Student: The target is the DUF3240 domain-containing protein from Zeimonas, and the binder is an antibody Fv, numbered straight along each chain.
Target sequence: MTQGRTDIVLTLVAPAALEEPLVDLLLAMPELAGGFTSSPADGHGTRVPLVGADENVRGRGKRVRIEIALASAALSTLLDAIRQAMPAAPIHFWTMPILDFGSLQ
Starting design, heavy chain then light chain: VH: QVQLVQSGAEVKKPGASVKVSCKASGYTFTSDLISWVRQAPGQGLEWMGWIIRSIGFTSYNQKLQGRVTMTTDTSTSTAYMELRSLRSDDTAVYYCAREPYRGSREVVYWGQGTLVTVSS VL: DIVMTQSPDSLAVSLGERATINCKSSQSHSSDYDLVILVTWYQQKPGQPPKLLIYWTSNRASGVPDRFSGSGSGTDFTLTISSLQAEDVAVYYCQSYVGLTRTFGQGTKLEIK

Here is the predicted structure of the unmutated complex.
Amino acid sequence: MTQGRTDIVLTLVAPAALEEPLVDLLLAMPELAGGFTSSPADGHGTRVPLVGADENVRGRGKRVRIEIALASAALSTLLDAIRQAMPAAPIHFWTMPILDFGSLQ
Amino acid sequence: QVQLVQSGAEVKKPGASVKVSCKASGYTFTSDLISWVRQAPGQGLEWMGWIIRSIGFTSYNQKLQGRVTMTTDTSTSTAYMELRSLRSDDTAVYYCAREPYRGSREVVYWGQGTLVTVSS
Amino acid sequence: DIVMTQSPDSLAVSLGERATINCKSSQSHSSDYDLVILVTWYQQKPGQPPKLLIYWTSNRASGVPDRFSGSGSGTDFTLTISSLQAEDVAVYYCQSYVGLTRTFGQGTKLEIK
Repeated sequence: MTQGRTDIVLTLVAPAALEEPLVDLLLAMPELAGGFTSSPADGHGTRVPLVGADENVRGRGKRVRIEIALASAALSTLLDAIRQAMPAAPIHFWTMPILDFGSLQ
Repeated sequence: QVQLVQSGAEVKKPGASVKVSCKASGYTFTSDLISWVRQAPGQGLEWMGWIIRSIGFTSYNQKLQGRVTMTTDTSTSTAYMELRSLRSDDTAVYYCAREPYRGSREVVYWGQGTLVTVSS
Repeated sequence: DIVMTQSPDSLAVSLGERATINCKSSQSHSSDYDLVILVTWYQQKPGQPPKLLIYWTSNRASGVPDRFSGSGSGTDFTLTISSLQAEDVAVYYCQSYVGLTRTFGQGTKLEIK
């Protein structure tokens, strides 16, 4: 616990093509990130964007999941930056509380 | 080896515009954050803004309100900075810089600088 | 708006002695959490572009000698050169990161006494 309590995980689900720009944006704001990971995901169900914005069949449903550990007070600053950078992108997010955060070693 | 090569010196009159180019060589230019920094003669460094080249997203120094535009051309691996409505106090060396690359956060590459002189 | 103020504006130090340059932020942009302002230090010699010395407050960049170190937290940051060498004569700048913006300090000129 060094510089503000890392107390939430922000999960972003975005089109796979946006992985690199999202990572670039997060790395430009290192003071907000406690750490983050990305993983591929397939989008299903009610959280998947409607076809109207779909680019082509090959890209449909392919997503990236980015999970960011951060201080809850920094959340609005981070979300605002993402909105400014990618205002039309179909990015979904949610947060979950972290009960404990640390490193085993 | 990564290099950032900037366009040559320019002399402009007040009220004109200048567009400085910054060409990357040695590697792909599609996912990097490029900053622009200027330095008036005998003065310190002033951050002008940055661009995420892959999506064209920019953040500008608000003191340059409405006068600066940063763009990229990925087909030529070139970033551009345009400053409009030039004034004599815009005389400076203009630098582009690649902010820390993802796998090499401890390295920043700078262009050689472009002198822009604004005089009547 | 954040302002980064360096002190002193200029500094003369004898070879082999310690040089200390301070950088102070006008304020944190958020008082609701302990947001860290991260500071990057640059060295600039005449006629050259800046060179990265220290990133994220305390990490030495690749190829930077061990005599350079950075420290600080909150609003107060320090660059230290433990044993000044002749090639360290330069102007030194701090730069802050706050969200989408960057801000340079005004610079500190370092000379050999």
The structures are computed, and so are the changes in binding, which a model estimates from predicted interfaces; nothing here is measured. The first round is heavy-chain F57G. What does Phe57 do before the change?

Tutor: Phe57 sits in CDR-H2, where its ring rests against the target's Leu25, Gln84 and Ala85. Swapping it for glycine leaves the modelled interaction about as strong as before, so the start remains the running best. Gly57 has no side chain and only grazes Ala85. Nearby, heavy-chain Leu33 picks up Asp24, Trp50 picks up Leu25 and Ile52 picks up Pro21, while heavy-chain Arg102 loses its salt bridge with Glu20 and its contacts with Val23 and Leu27. The new contacts may offset the lost ones.

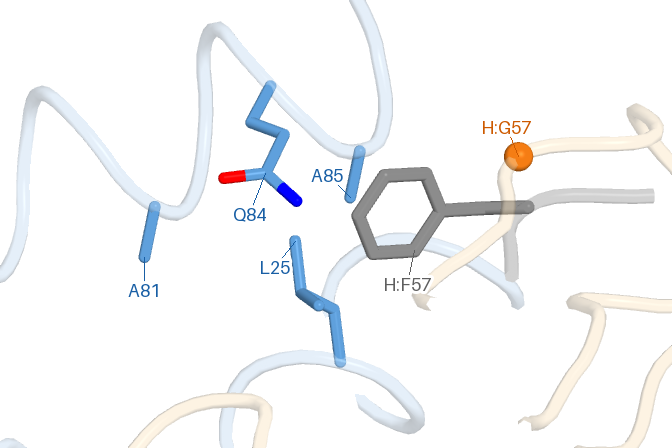
Heavy-chain F57G with target residues Leu25, Ala81, Gln84 and Ala85; the old side chain is gray, the new one orange and the target blue. Throughout, dashed lines are the polar contacts of just the one model drawn; the text goes by what most predictions agree on, which may be fewer bonds.

Student: Next is light-chain D34I, in CDR-L1. Does Asp34 touch the target?

Tutor: Only lightly, at Gln3 and Gly4. The mutation is expected to leave affinity roughly unchanged, and it is not carried forward. Ile34 has no lasting contact of its own, and two contacts elsewhere go: heavy-chain Arg102 with Val23, and light-chain Tyr33 with Ala74. The likely reason for so little change is that Asp34 contributes little to begin with.

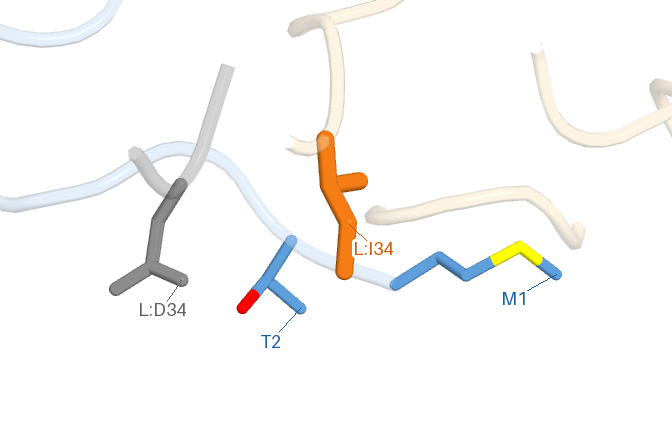
Light-chain D34I, with target residues Met1 and Thr2 drawn.

Student: The third round is heavy-chain S31Y, which puts a large aromatic side chain in CDR-H1. What is Ser31 near?

Tutor: It makes slight contact with two acidic target residues, Glu20 and Asp24. With tyrosine there, the modelled interaction neither gains nor loses clearly, so the starting design stays in place. Tyr31 reaches Val23, Asp24 and Leu27, and heavy-chain Ser54 gains a hydrogen bond to Asp24. Against that, heavy-chain Arg102 loses its salt bridges with both Glu20 and Asp24, and its contact with Val23. The extra aromatic contact probably just pays for the lost charge pairing.

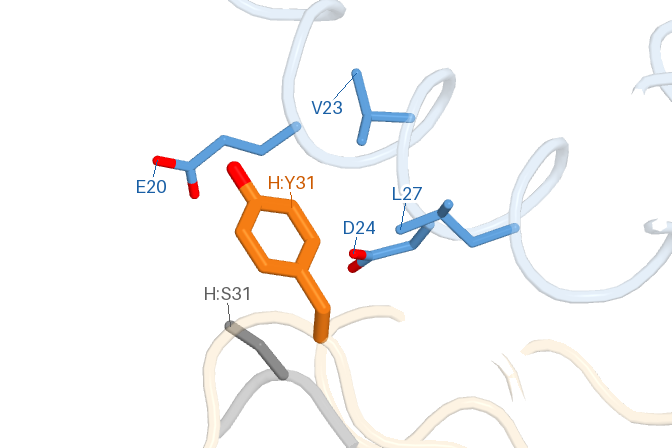
Heavy-chain S31Y beside target residues Glu20, Val23, Asp24 and Leu27.

Student: Then light-chain Y33M, also in CDR-L1. What does Tyr33 hold?

Tutor: Its ring lies against Ala73 and Ala74 of the target. Methionine is predicted to bind about equally well, and the mutation is dropped. Met33 keeps neither alanine, and heavy-chain Arg102 loses Leu27. That suggests the tyrosine's contact with these two small residues is worth little.

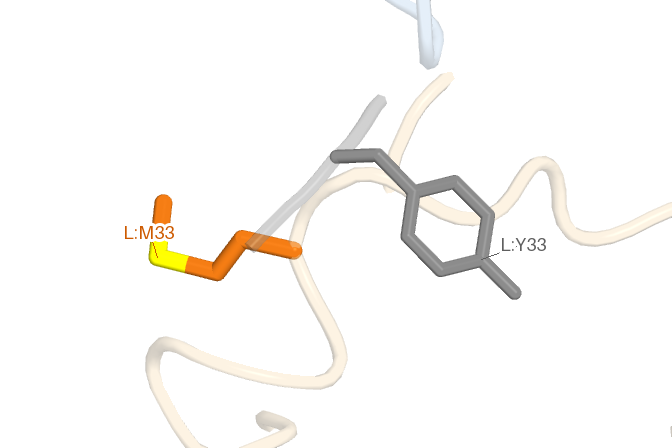
Light-chain Y33M; no target residue lies close enough to be drawn.

Student: Now heavy-chain R53T, in CDR-H2. Which target residues does Arg53 meet?

Tutor: None steadily. Even so, the modelled interaction gets stronger, and R53T becomes the running best. Thr53 doesn't touch the target either. Instead the whole pose shifts: heavy-chain Ser54 and Tyr101 each gain a hydrogen bond to Asp24, and Ile52 reaches Ala28. The shift also costs some contacts, namely Ile55 with Met86, Arg102 with Val23, and light-chain Tyr33 with Ala74. The benefit seems to be indirect, through neighbours that engage Asp24 better, but the contacts don't show why threonine brings this about.

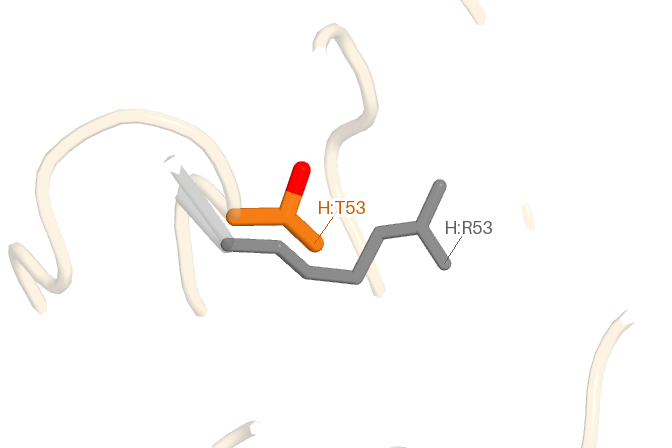
Heavy-chain R53T; no target residue lies close enough to be drawn.

Student: The next round pairs heavy-chain F57R with light-chain L100M. What do those two positions touch in the running best?

Tutor: Phe57 covers Leu25, Gln84 and Ala85. Leu100, in CDR-L3, rests against Met29 and Ala81. Together the mutations are expected to reduce affinity severely, so neither is kept. The model can't place this variant reliably, so there are no new contacts to interpret. A charged arginine is a poor match for the largely nonpolar surface under Phe57, whereas leucine to methionine is a milder change. Still, the pair was not separated, so the blame can't be assigned.

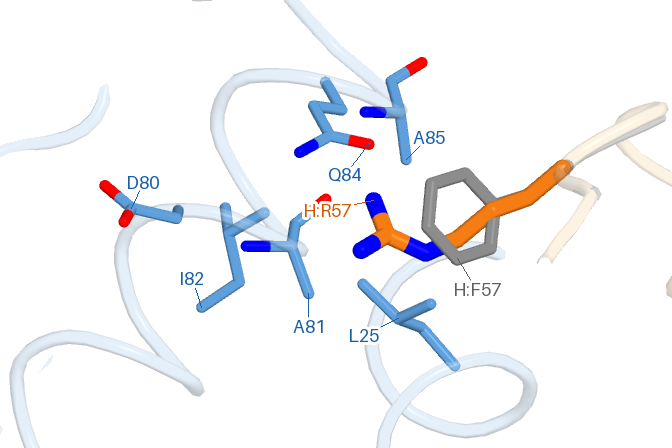
Heavy-chain F57R, with target residues Leu25, Asp80, Ala81, Ile82, Gln84 and Ala85.

Student: Another pair: heavy-chain Y101L in CDR-H3 and light-chain T57D in CDR-L2. What would be given up?

Tutor: Tyr101 hydrogen-bonds to Asp24 and also lies against Asp24 and Leu27. Light-chain Thr57 has no steady contact. The modelled interaction strengthens, and both mutations join R53T in the running best. Leu101 loses the hydrogen bond but keeps Asp24 and Leu27 and adds Ala28, while Asp57 hydrogen-bonds to Thr2, including its backbone. Heavy-chain Ser31 now hydrogen-bonds to Asp24, Arg102 regains Val23, and light-chain Val36 touches Gln3. A nonpolar leucine suits Leu27 and Ala28, but the gain belongs to the pair.

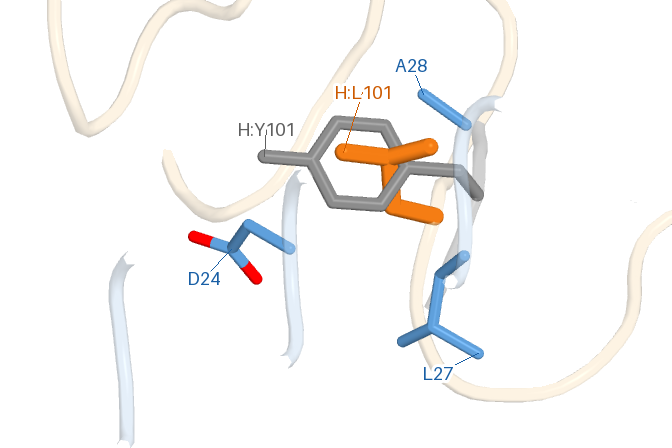
Heavy-chain Y101L with target residues Asp24, Leu27 and Ala28.

Student: Heavy-chain E99R reverses a charge in CDR-H3. Is Glu99 in contact with anything?

Tutor: Nothing steady. The mutation is predicted to enhance affinity, and it is carried forward. The side chain of Arg99 hydrogen-bonds to the backbone of Leu27. Some contacts go in exchange: heavy-chain Arg105 gives up its own hydrogen bond to that backbone, light-chain Val36 leaves Gln3, and light-chain Asp57 loses one of its bonds to Thr2. Charge offers a plausible reason, since a negative residue is replaced by a positive one near the target's Glu20 and Asp24.

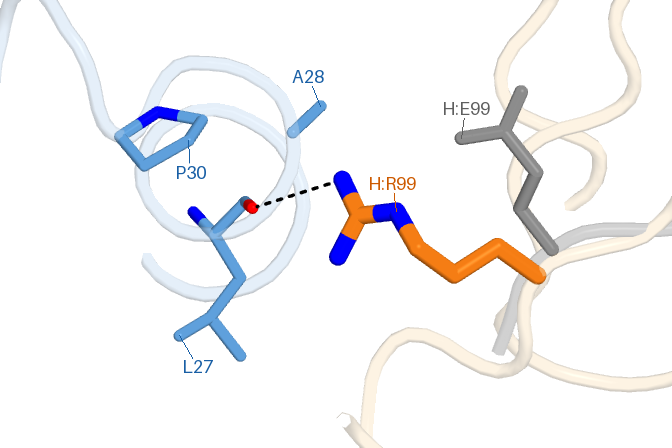
Heavy-chain E99R, with target residues Leu27, Ala28 and Pro30.

Student: Next come two light-chain mutations together, Y33N in CDR-L1 and Y97L in CDR-L3. What are the tyrosines doing now?

Tutor: Tyr33 just grazes Ala73, and Tyr97 rests on Pro30 and Glu31. With both replaced, the modelled interaction gets stronger again, and the pair enters the running best. Asn33 has no steady contact, while Leu97 covers the same two residues as the tyrosine did. So the contacts don't account for the improvement, nor do they show which mutation matters.

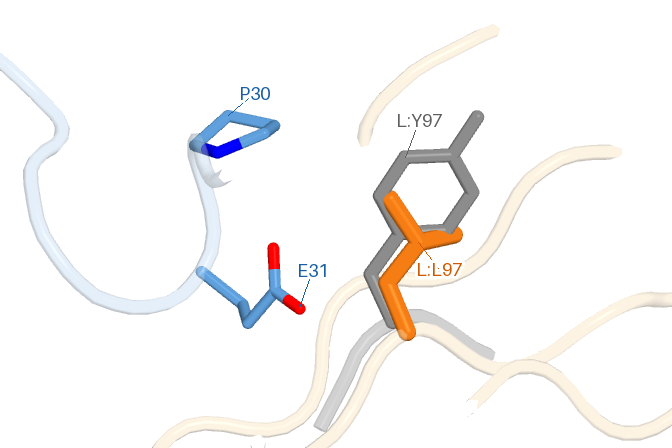
Light-chain Y97L against target residues Pro30 and Glu31.

Student: What about light-chain S58Y, in CDR-L2?

Tutor: Ser58 makes no steady contact with the target. Tyrosine brings no real change in predicted affinity, and serine stays. Tyr58 finds no steady partner either, so its added size and aromatic ring probably go unused.

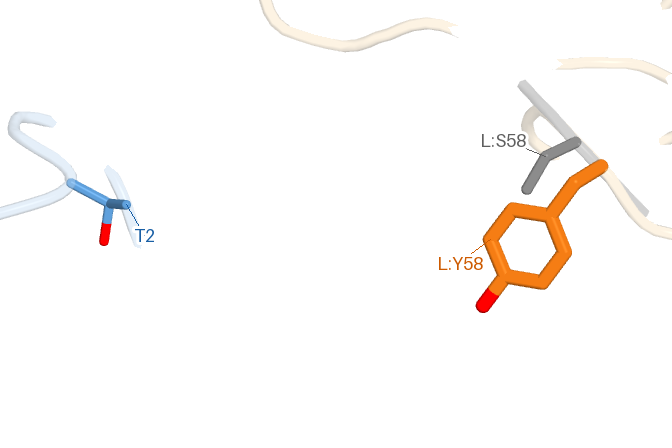
Light-chain S58Y, with target residue Thr2 drawn.

Student: Heavy-chain L101F returns to CDR-H3 with an aromatic residue. What does Leu101 hold in the running best?

Tutor: It lies against Asp24, Leu27 and Ala28. Phenylalanine weakens the modelled interaction, so Leu101 is retained. Phe101 touches the same three residues, but three CDR-H2 contacts vanish: Trp50 with Met29, Ile55 with Leu25, and Phe57 with Ala81. The bulkier ring may disturb how the neighbouring loop settles.

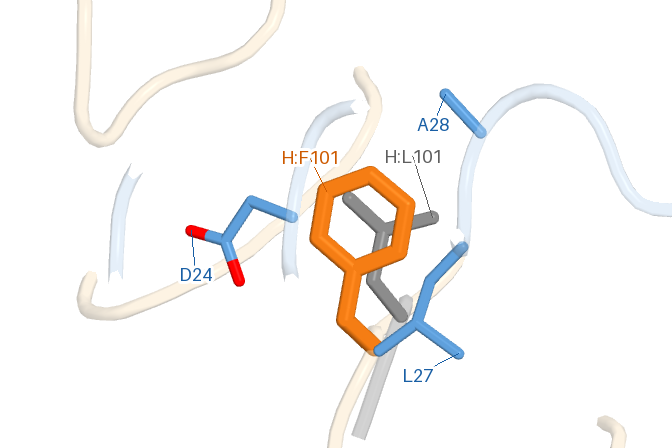
Heavy-chain L101F beside target residues Asp24, Leu27 and Ala28.

Student: This round combines heavy-chain R99L with light-chain L38Y. What do those positions contribute?

Tutor: Arg99 supplies the hydrogen bond to the backbone of Leu27, and Leu38, in CDR-L1, rests on Pro30 and Glu31. The pair is expected to reduce affinity, and the running best is unchanged. Leu99 has no steady contact, as its nonpolar side chain can't hydrogen-bond. Tyr38 keeps its two partners and adds Met1; light-chain Val36 regains Gln3, and the backbone of Gly99 bonds to Glu31. The same three CDR-H2 contacts disappear as with L101F. Losing the arginine's bond fits the result, though L38Y could share the responsibility.

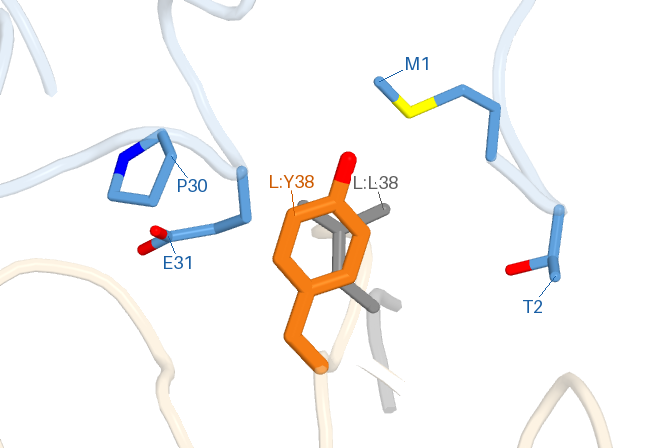
Light-chain L38Y, with target residues Met1, Thr2, Pro30 and Glu31.

Student: And heavy-chain S31F with light-chain L97W?

Tutor: Ser31 hydrogen-bonds to Asp24, and Leu97 covers Pro30 and Glu31. Predicted binding weakens with the two aromatics, and neither is adopted. Phe31 only brushes Asp24, and Trp97 keeps Pro30 but not Glu31. The light-chain backbone gains hydrogen bonds, from Ile37 to Gln3 and from Gly99 to Glu31, yet those three CDR-H2 contacts are missing once more. Phenylalanine's side chain can't replace serine's hydrogen bond, which may be part of the cause, but the two mutations aren't separated.

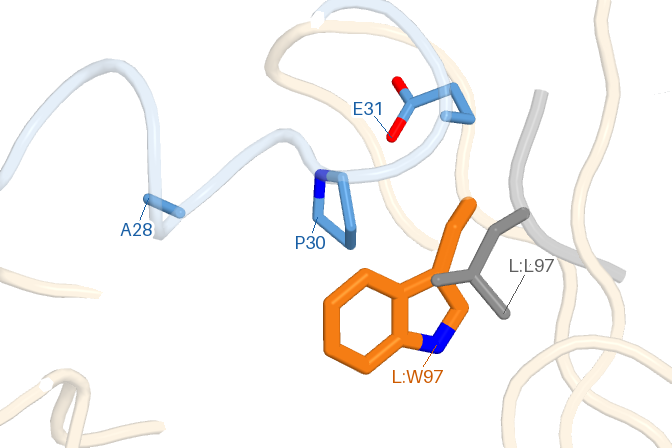
Light-chain L97W, with target residues Ala28, Pro30 and Glu31.

Student: Two light-chain mutations again: V36S in CDR-L1 and W56I in CDR-L2. What do the old residues touch?

Tutor: Val36 has only faint contacts, with Gln3, Gly4, Glu31 and Ala71. Trp56 lies on Pro30. The modelled interaction holds level, so both original residues stay. Ser36 keeps faint contact with all but Ala71, and Ile56 still covers Pro30. Light-chain Leu35 loses Ala73 and Leu97 loses Pro30. Isoleucine is nonpolar too, which may be enough against a proline.

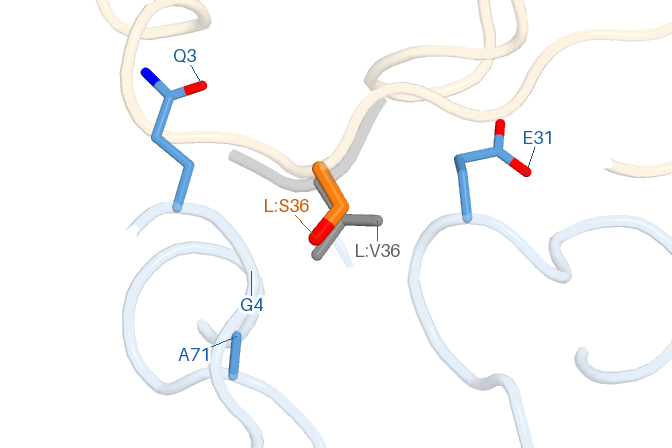
Light-chain V36S, with target residues Gln3, Gly4, Glu31 and Ala71.

Student: Heavy-chain F57W plus L101Y: what is at stake there?

Tutor: Phe57 now covers Leu25, Ala81, Gln84 and Ala85, and Leu101 holds Asp24, Leu27 and Ala28. The pair is expected to reduce affinity drastically, and it is rejected. The model finds no dependable placement, so the new contacts can't be read. Extra aromatic bulk at two positions may be too much for this surface, but which one does the damage is unknown.

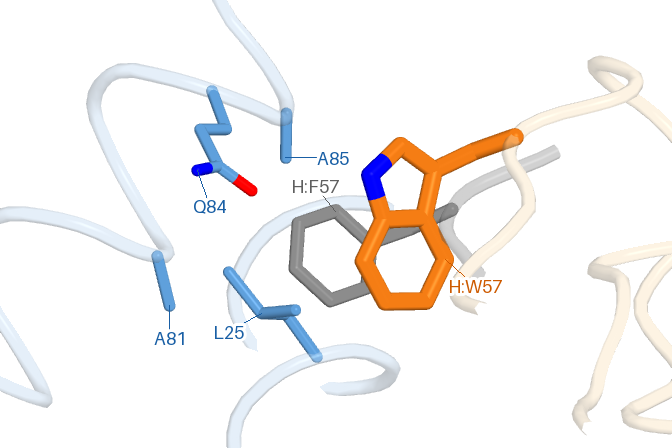
Heavy-chain F57W, with target residues Leu25, Ala81, Gln84 and Ala85.

Student: So which design finishes best?

Tutor: The one carrying heavy-chain R53T + E99R + Y101L and light-chain Y33N + T57D + Y97L. Its predicted affinity is far stronger than the start's, and its modelled interface is a confident one.
Final design, heavy chain then light chain: VH: QVQLVQSGAEVKKPGASVKVSCKASGYTFTSDLISWVRQAPGQGLEWMGWIITSIGFTSYNQKLQGRVTMTTDTSTSTAYMELRSLRSDDTAVYYCARRPLRGSREVVYWGQGTLVTVSS VL: DIVMTQSPDSLAVSLGERATINCKSSQSHSSDNDLVILVTWYQQKPGQPPKLLIYWDSNRASGVPDRFSGSGSGTDFTLTISSLQAEDVAVYYCQSLVGLTRTFGQGTKLEIK

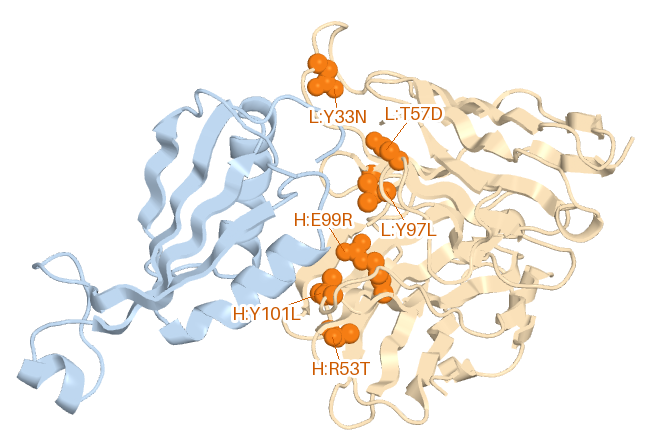
The whole final complex, with the target pale blue, the binder pale orange and the side chains that differ from the start shown as orange spheres.

Student: What does this target want from a binder, then?

Tutor: The predictions favor a heavy chain that joins charge to a nonpolar surface. Arg102 forms salt bridges with Glu20 and Asp24, and Ser31 and Ser54 hydrogen-bond to Asp24. Around them, Ile52, Ile55, Phe57 and Leu101 cover Leu25, Leu27, Ala28 and their neighbours.

The clearest lessons come from mutations tested alone. At heavy-chain 99, arginine is favored over glutamate. At 101, leucine is favored over phenylalanine, even though both touch the same residues. At 53, threonine is favored over arginine without touching the target, so a residue outside the contacts can still matter.

Heavy-chain Phe57 is best kept, with some doubt: glycine is tolerated in the starting design, while arginine and tryptophan appear only in pairs that fail badly. At position 31, tyrosine changes little in the start, and phenylalanine belongs to a weaker pair, so small, polar serine remains the safer choice.

On the light chain, nonpolar residues at 38, 56, 97 and 100 suit the stretch from Met29 to Leu32. Leu97 comes from a favorable pair and Trp97 from an unfavorable one. Positions 33, 34, 36 and 58 seem to tolerate change, and Asp57 has no lasting contact in the final interface, so its value is unclear.

What the predictions advise against is negative charge facing Glu20 and Asp24, and added aromatic bulk at heavy-chain 101. More contact is not automatically better.